# Reading the interface between a minibinder and a beta-lactamase

The starting design is a 64-residue minibinder whose two helices lie against a patch of helices and loops on a beta-lactamase from Chitinophaga. All structures here, and all gains or losses in binding, are computational estimates rather than measurements.

Target sequence: MKRLKYITGIALMAAMLPSSMKAQTQNEPLRIQRLAGNCYVYTTMGTLENGARFPSNSMYVITRQGAVMIDIPWDTAQLMPLLDTIRQRHGKEVIACIATHFHDDRTAGLNALAARGIKTYSTALTLALCKKEQNDQAEYIIPEDTTFRFGDRRLEVFYPGAGHSPDNIVIWVPEDKVLYGGCFVKSTDSRDLGNLSDASPHEWKKSMMKLKARYPRPVATVPGHGPLDSRHNACDHTLQLIKAYGEEHPQ

Starting design: MKELIKEVREAIKEQKKNFKKQMKAVKDKVENDELREALYNLIVARYYNVVAYLEQIRKKLEKL

In silico complex, binder last:
């Protein structure tokens, strides 16, 4: 215990300055794409336990009050560059961040955002799970049916039920007709449901049907990982993967 | 192995505590905007690099 804590002195911090930027050695470590209206998807590369690199999508929404982040960059070295880029491109500061479930690809960076005075939000269930896993956590709890209003944009929080995780929420931006699915929604190039360790595949079908009924006509849907393919409906593709899983693993 | 996992979890908690203190000190004591932003970036990068390393160790221990 104490030996691990004492490694972090000022001398170690100074020695880490140029080499601690190892995440910046990757080609295009932060990619930002305008999706629709005022919604921008940003993609960074995370590292899986086996060392493999894996892309992760998150989003920010530009509003008259400032920029609102939905989730974080999984590559935390890109967090401060992202804040700078948003300021440079849009003339806006980030004023809020909403985490959509407890896994670290959604939460790593919340402590830094809070330390910068940015308001961080999650549901109570997400917060409890973040504490259990020692992940970063939001400072403010929101109900699952919360609608944020940031000037000219609304962000509607919706909990469709268990799927990728017990706590996964989605965000609807009605003015831009964008559905942020996070990891509840698989990209159209996905061949399976991915990491199921915290998932409820047999509940996910019902949860996806609730989502589709609630927001039937998005102009764009953001999956948690993988490409943004507007030619195919990512929610329908996810439902196909859920049905295939159910056929291979009957209850 | 439970004892080592507990040590790593406590080390992560201590890193969070030190991070918050360091960020607050920079906010309160550094008046130059460019230097303050550079120090924030340094502190944030160091914090998440150390936590990521500790998390890798913890996960490997849990598999033993």

From the binder's second helix, Tyr48 reaches the target around Gly109 and Ala112, Asn41 and Val44 rest on target Met80, and Glu37 pairs with target Arg116. The first helix lays Phe19 and Met23 against target Ala115 and its neighbours, while Arg9 meets target Gln134.

Each mutant is compared with the baseline, the best design up to that point. Substitutions are always in the binder.

## 1. Phe19 to Tyr and Val50 to Ser

Phe19 rests against target Asn111, Ala112 and Ala115, while Val50, on the second helix, has no lasting target contact. For this binder, the pair is predicted to hinder binding severely.

The mutant cannot be placed reliably on the target. A hydroxyl may fit poorly at position 19, or serine may weaken the helix, but the effects cannot be separated. The baseline stands.

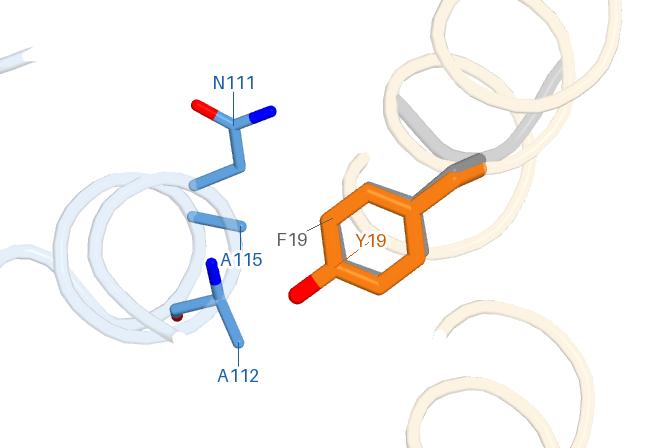
Phe19 to Tyr, overlaid on the earlier pose, with the old side chain gray, the new one orange, and target Asn111, Ala112 and Ala115 blue. Throughout, dashed lines are the polar contacts of just the one model drawn; the description keeps to bonds found in a majority of the models.

## 2. Ala11 to Leu

Ala11, on the first helix, only grazes target Lys5. Here is the call for leucine: predicted binding is down.

Leu11 finds no steady partner, the binder shifts, and its Glu7 loses contact with target Met1. The extra bulk may disturb how the helix sits, and alanine stays.

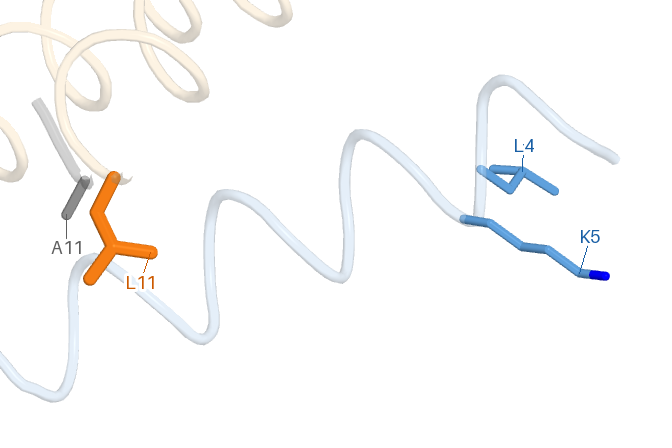
Ala11 to Leu, with target Leu4 and Lys5.

## 3. Lys63 to Gln

Lys63, near the end of the second helix, brushes target Glu49. The computed outcome of this substitution is a large loss of binding.

No dependable pose emerges, and so faint an original contact hardly explains the size of the loss. The baseline is unchanged.

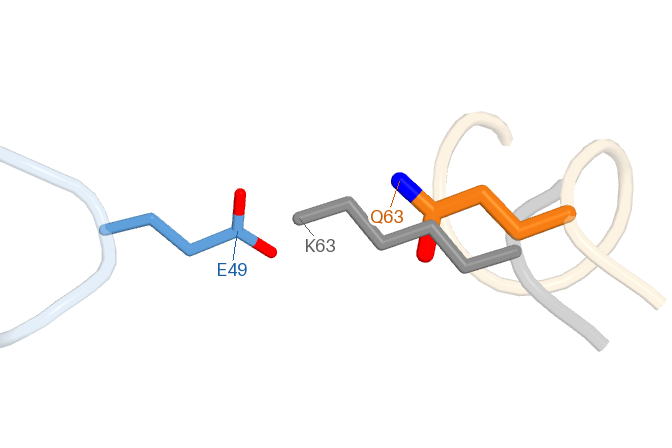
Lys63 to Gln, with target Glu49.

## 4. Glu37 to Asp

Glu37 forms a salt bridge from the second helix to target Arg116. It seems that aspartate, placed in the baseline, is unfavorable to modelled binding.

The mutant's position on the target is uncertain. Aspartate keeps the negative charge but is one methylene shorter, so it may reach the arginine less easily. Glutamate is retained.

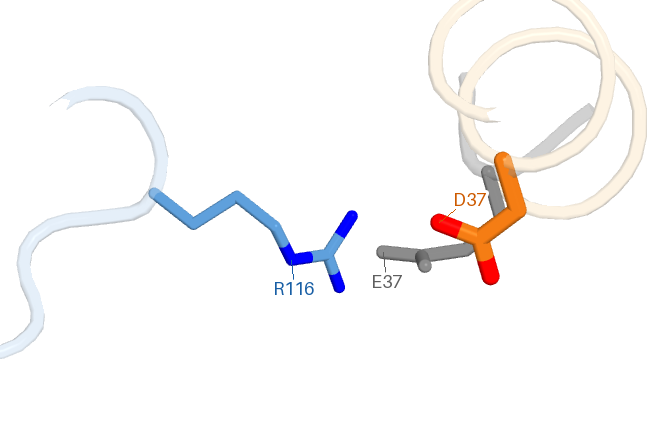
Glu37 to Asp, with target Arg116.

## 5. Glu37 to Ala

The same glutamate, partner of target Arg116, now becomes alanine. The substitution greatly compromises predicted affinity.

Again there is no trustworthy pose, and Glu37 stays. The two mutants together suggest that the salt bridge matters: shortening the acid costs something, and removing it costs more.

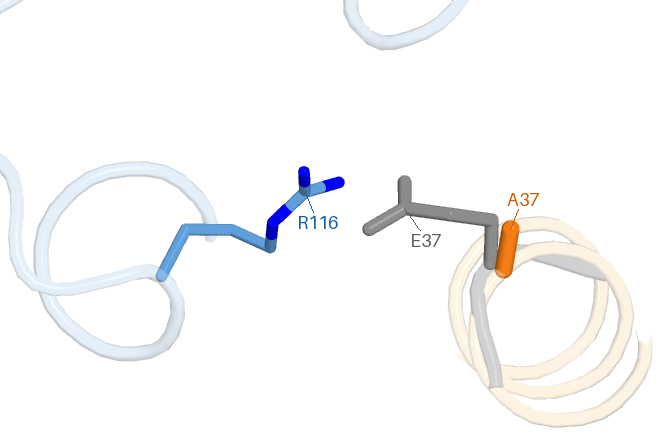
Glu37 to Ala, overlaid on the earlier pose beside target Arg116.

## 6. Tyr40 to Phe and Ala45 to Val

On the second helix, Tyr40 lies against target Arg116, and Ala45 makes no consistent contact. For this binder, the pair is expected to help binding.

Phe40 still lies on Arg116, and Val45 reaches target Ala77. The pose shifts, with binder Tyr48 gaining target Ala108 and binder Glu7 leaving target Met1. Added nonpolar packing is a plausible cause, though neither substitution can take the credit alone. Both enter the baseline.

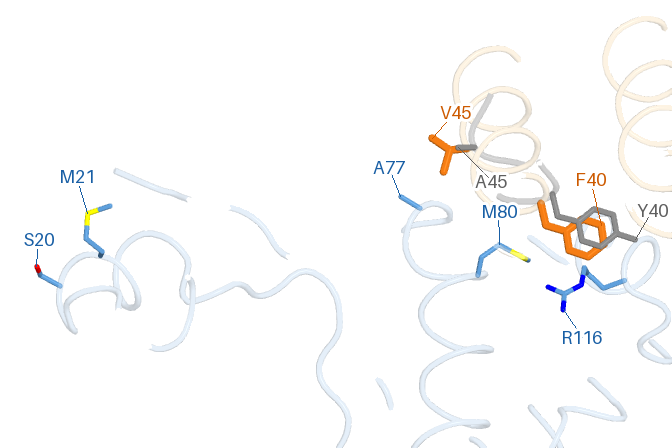
Tyr40 to Phe and Ala45 to Val, with target residues including Ala77, Met80 and Arg116.

## 7. Met23 to Leu and Tyr48 to Lys

Met23 touches target Ala115 and Arg116. Tyr48 nestles among target Thr76, Ala108, Gly109, Ala112 and Asp136, hydrogen bonding to Asp136 and the backbone of Gly109 and Ala112. The call for this pair is that computed binding is sharply down.

The mutant has no clear placement and is set aside. A flexible, charged lysine probably cannot replace the tyrosine's ring and hydroxyl, although Leu23 may share the blame.

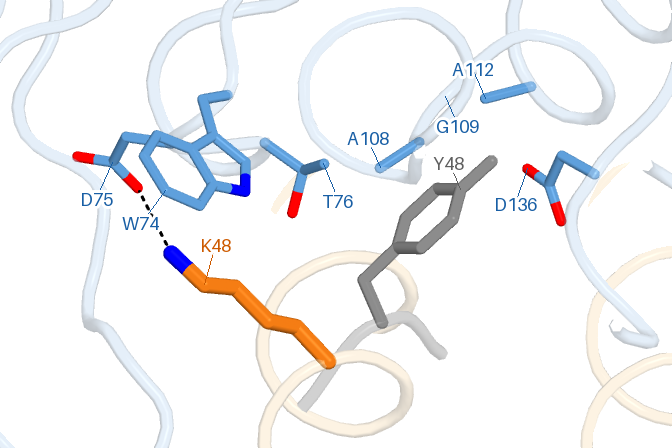
Tyr48 to Lys, with target residues including Thr76, Ala108, Gly109, Ala112 and Asp136.

## 8. Lys59 to Gln

Lys59, late in the second helix, makes only glancing contact with target Glu49. The predicted outcome is a large loss of binding.

Gln59 has no stable contact. Attraction to the glutamate may have been lost, but the contacts do not account for so large an effect. Lysine remains.

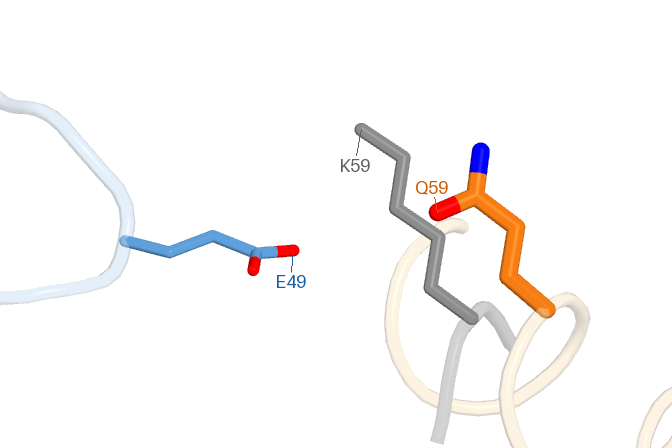
Lys59 to Gln, with target Glu49.

## 9. Lys63 to His

Lys63 still just brushes target Glu49. Histidine here seems favorable to predicted binding, and it joins the baseline.

His63 holds no steady target contact, leaving the gain unexplained. Glutamine and histidine are both largely uncharged, yet they fare oppositely, albeit in different baselines, so a simple charge rule does not fit.

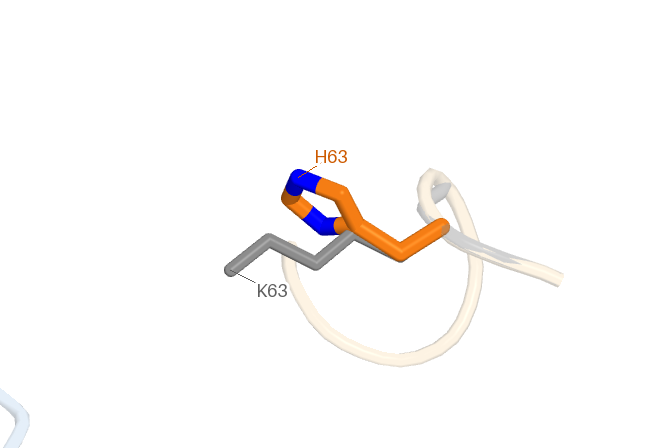
Lys63 to His, with the old binder overlaid on the new pose and no target residue near enough to draw.

## 10. Val45 to Leu

Val45 sits against target Ala77. The substitution compromises modelled affinity.

Leu45 touches the same alanine and gains no further partner. Valine, which is kept, may already fill the available space, leaving little use for a longer side chain.

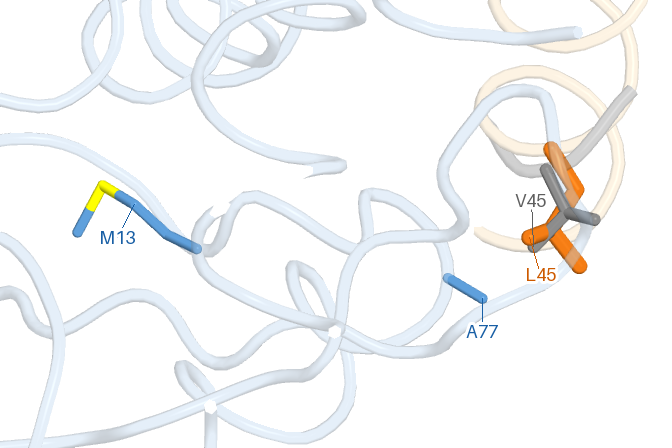
Val45 to Leu, with target Met13 and Ala77.

## 11. Arg58 to Trp

Arg58, on the second helix, lightly touches target Glu133 and Gln134. For this binder, tryptophan is predicted to hinder binding.

Trp58 lies against both residues, but binder Ile12 loses its contact with Gln134. A bulky ring may suit this polar, acidic patch less well than a flexible positive group. Arginine stays.

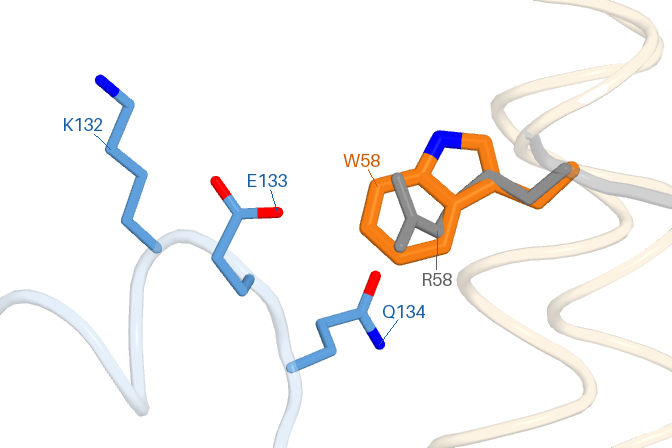
Arg58 to Trp, with the old binder overlaid on the new pose near target Lys132, Glu133 and Gln134.

## 12. Tyr53 to Val

Tyr53, also on the second helix, has no regular partner on the target. Here is the call for valine: expected binding is up.

Val53 has no partner either, but binder Arg9 gains a hydrogen bond to the backbone of target Lys132. The effect is probably indirect, perhaps through how the binder's helices settle together. Val53 is carried forward.

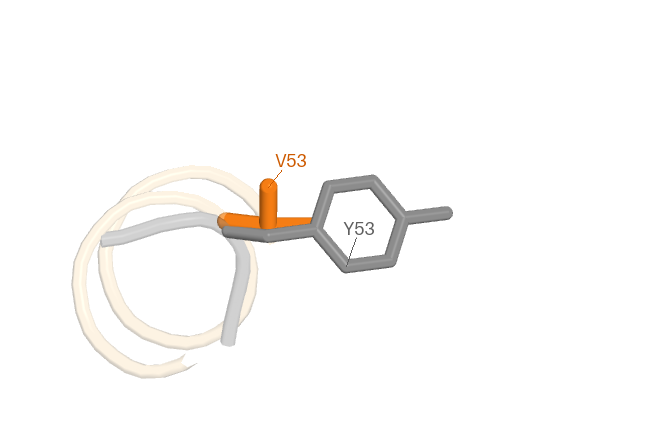
Tyr53 to Val, with no target residue close enough to show.

## 13. Arg9 to Lys and Phe19 to Tyr

Arg9 leans on target Gln134 and hydrogen bonds to it and to the backbone of target Lys132. Phe19 covers target Asn111 and Ala112. The modelled outcome of the pair is a steep loss of binding.

No convincing pose is found, and the baseline holds. Both mutants carrying Tyr19 fare badly, which casts suspicion on the hydroxyl, but each includes another substitution.

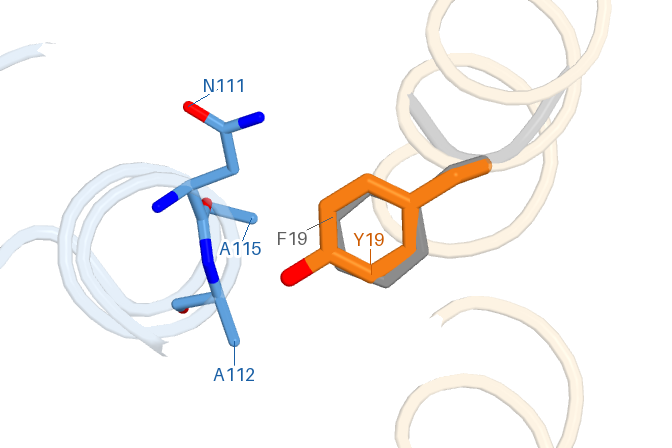
Phe19 to Tyr, overlaid on the earlier pose by target Asn111, Ala112 and Ala115.

## 14. Glu55 to Lys

Glu55, on the second helix, skims target Glu133 and Gln134. It seems that lysine, placed in the baseline, is favorable to computed binding.

Lys55 forms a salt bridge with target Asp104 and hydrogen bonds to target Asn135 and the backbone of Gln134. Binder Arg58 also gains a hydrogen bond to Gln134. Reversing the charge likely suits these acidic surroundings, and the substitution is kept.

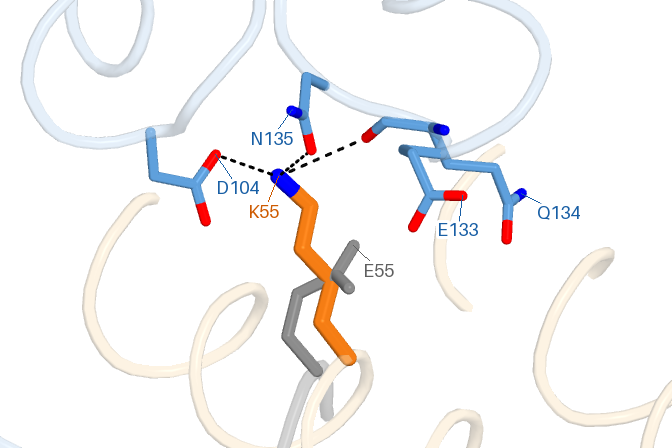
Glu55 to Lys, with target Asp104, Glu133, Gln134 and Asn135.

## 15. Arg9 to Lys and Phe19 to Lys

Arg9 engages target Lys132 and Gln134, and Phe19 rests on target Asn111 and Ala112. The double substitution severely compromises predicted affinity.

Lys9 keeps the Gln134 contacts but loses the bond to Lys132, and Lys19 scarcely reaches the ring's former partners. Binder Tyr47 loses its hydrogen bond to Asn111, and binder Tyr48 lets go of Ala112. The phenyl ring may support this cluster, though neither substitution is isolated. Neither is kept.

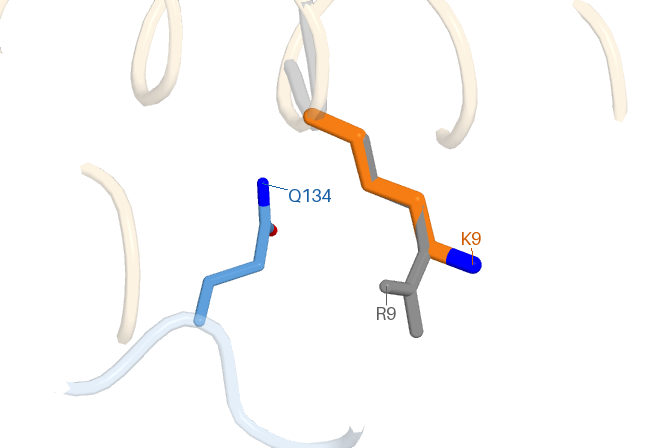
Arg9 to Lys, with the old binder overlaid on the new pose beside target Gln134.

## The final design and what the target wants

The best design is mutant 14, which carries Tyr40 to Phe, Ala45 to Val, Tyr53 to Val, Glu55 to Lys and Lys63 to His. It is predicted to bind far better than the start, with a confidently modelled interface.

Final sequence: MKELIKEVREAIKEQKKNFKKQMKAVKDKVENDELREALFNLIVVRYYNVVAVLKQIRKKLEHL

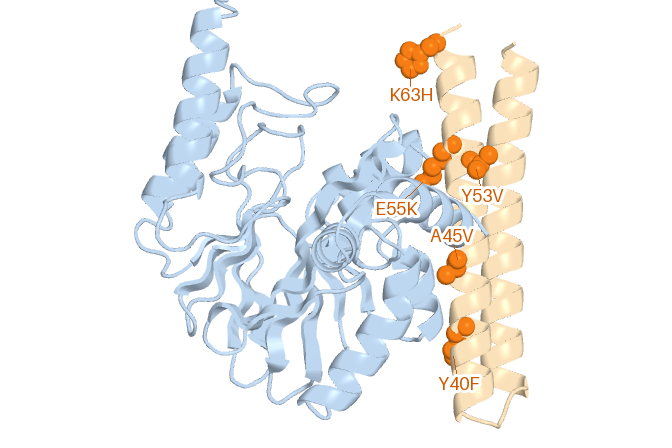
The whole final complex, with the target pale blue, the binder pale orange, and side chains that differ from the start as orange spheres.

The predictions favor an aromatic and nonpolar centre. Binder Tyr48 combines packing with hydrogen bonds around target Gly109, Ala112 and Asp136, supported by binder Phe19, Met23, Phe40, Val44 and Tyr47. Facing target Ala77, position 45 does better with valine than leucine.

Around that centre, they favor matched charges with enough reach: glutamate at 37 for target Arg116, lysine at 55 for target Asp104, and arginine at 58, which forms a salt bridge with target Glu133 in the final model. Binder Arg9 holds the neighbouring target Lys132 and Gln134. Binder Val53, Lys59 and His63 are also preferred, although direct contacts do not explain why.

The predictions argue against shortening or removing the acid at 37, against leucine at 11 or tryptophan at 58, and against glutamine at 59 or 63. Replacing Arg9, Phe19, Met23, Tyr48 or Val50 also looks risky, though that evidence comes only from paired substitutions.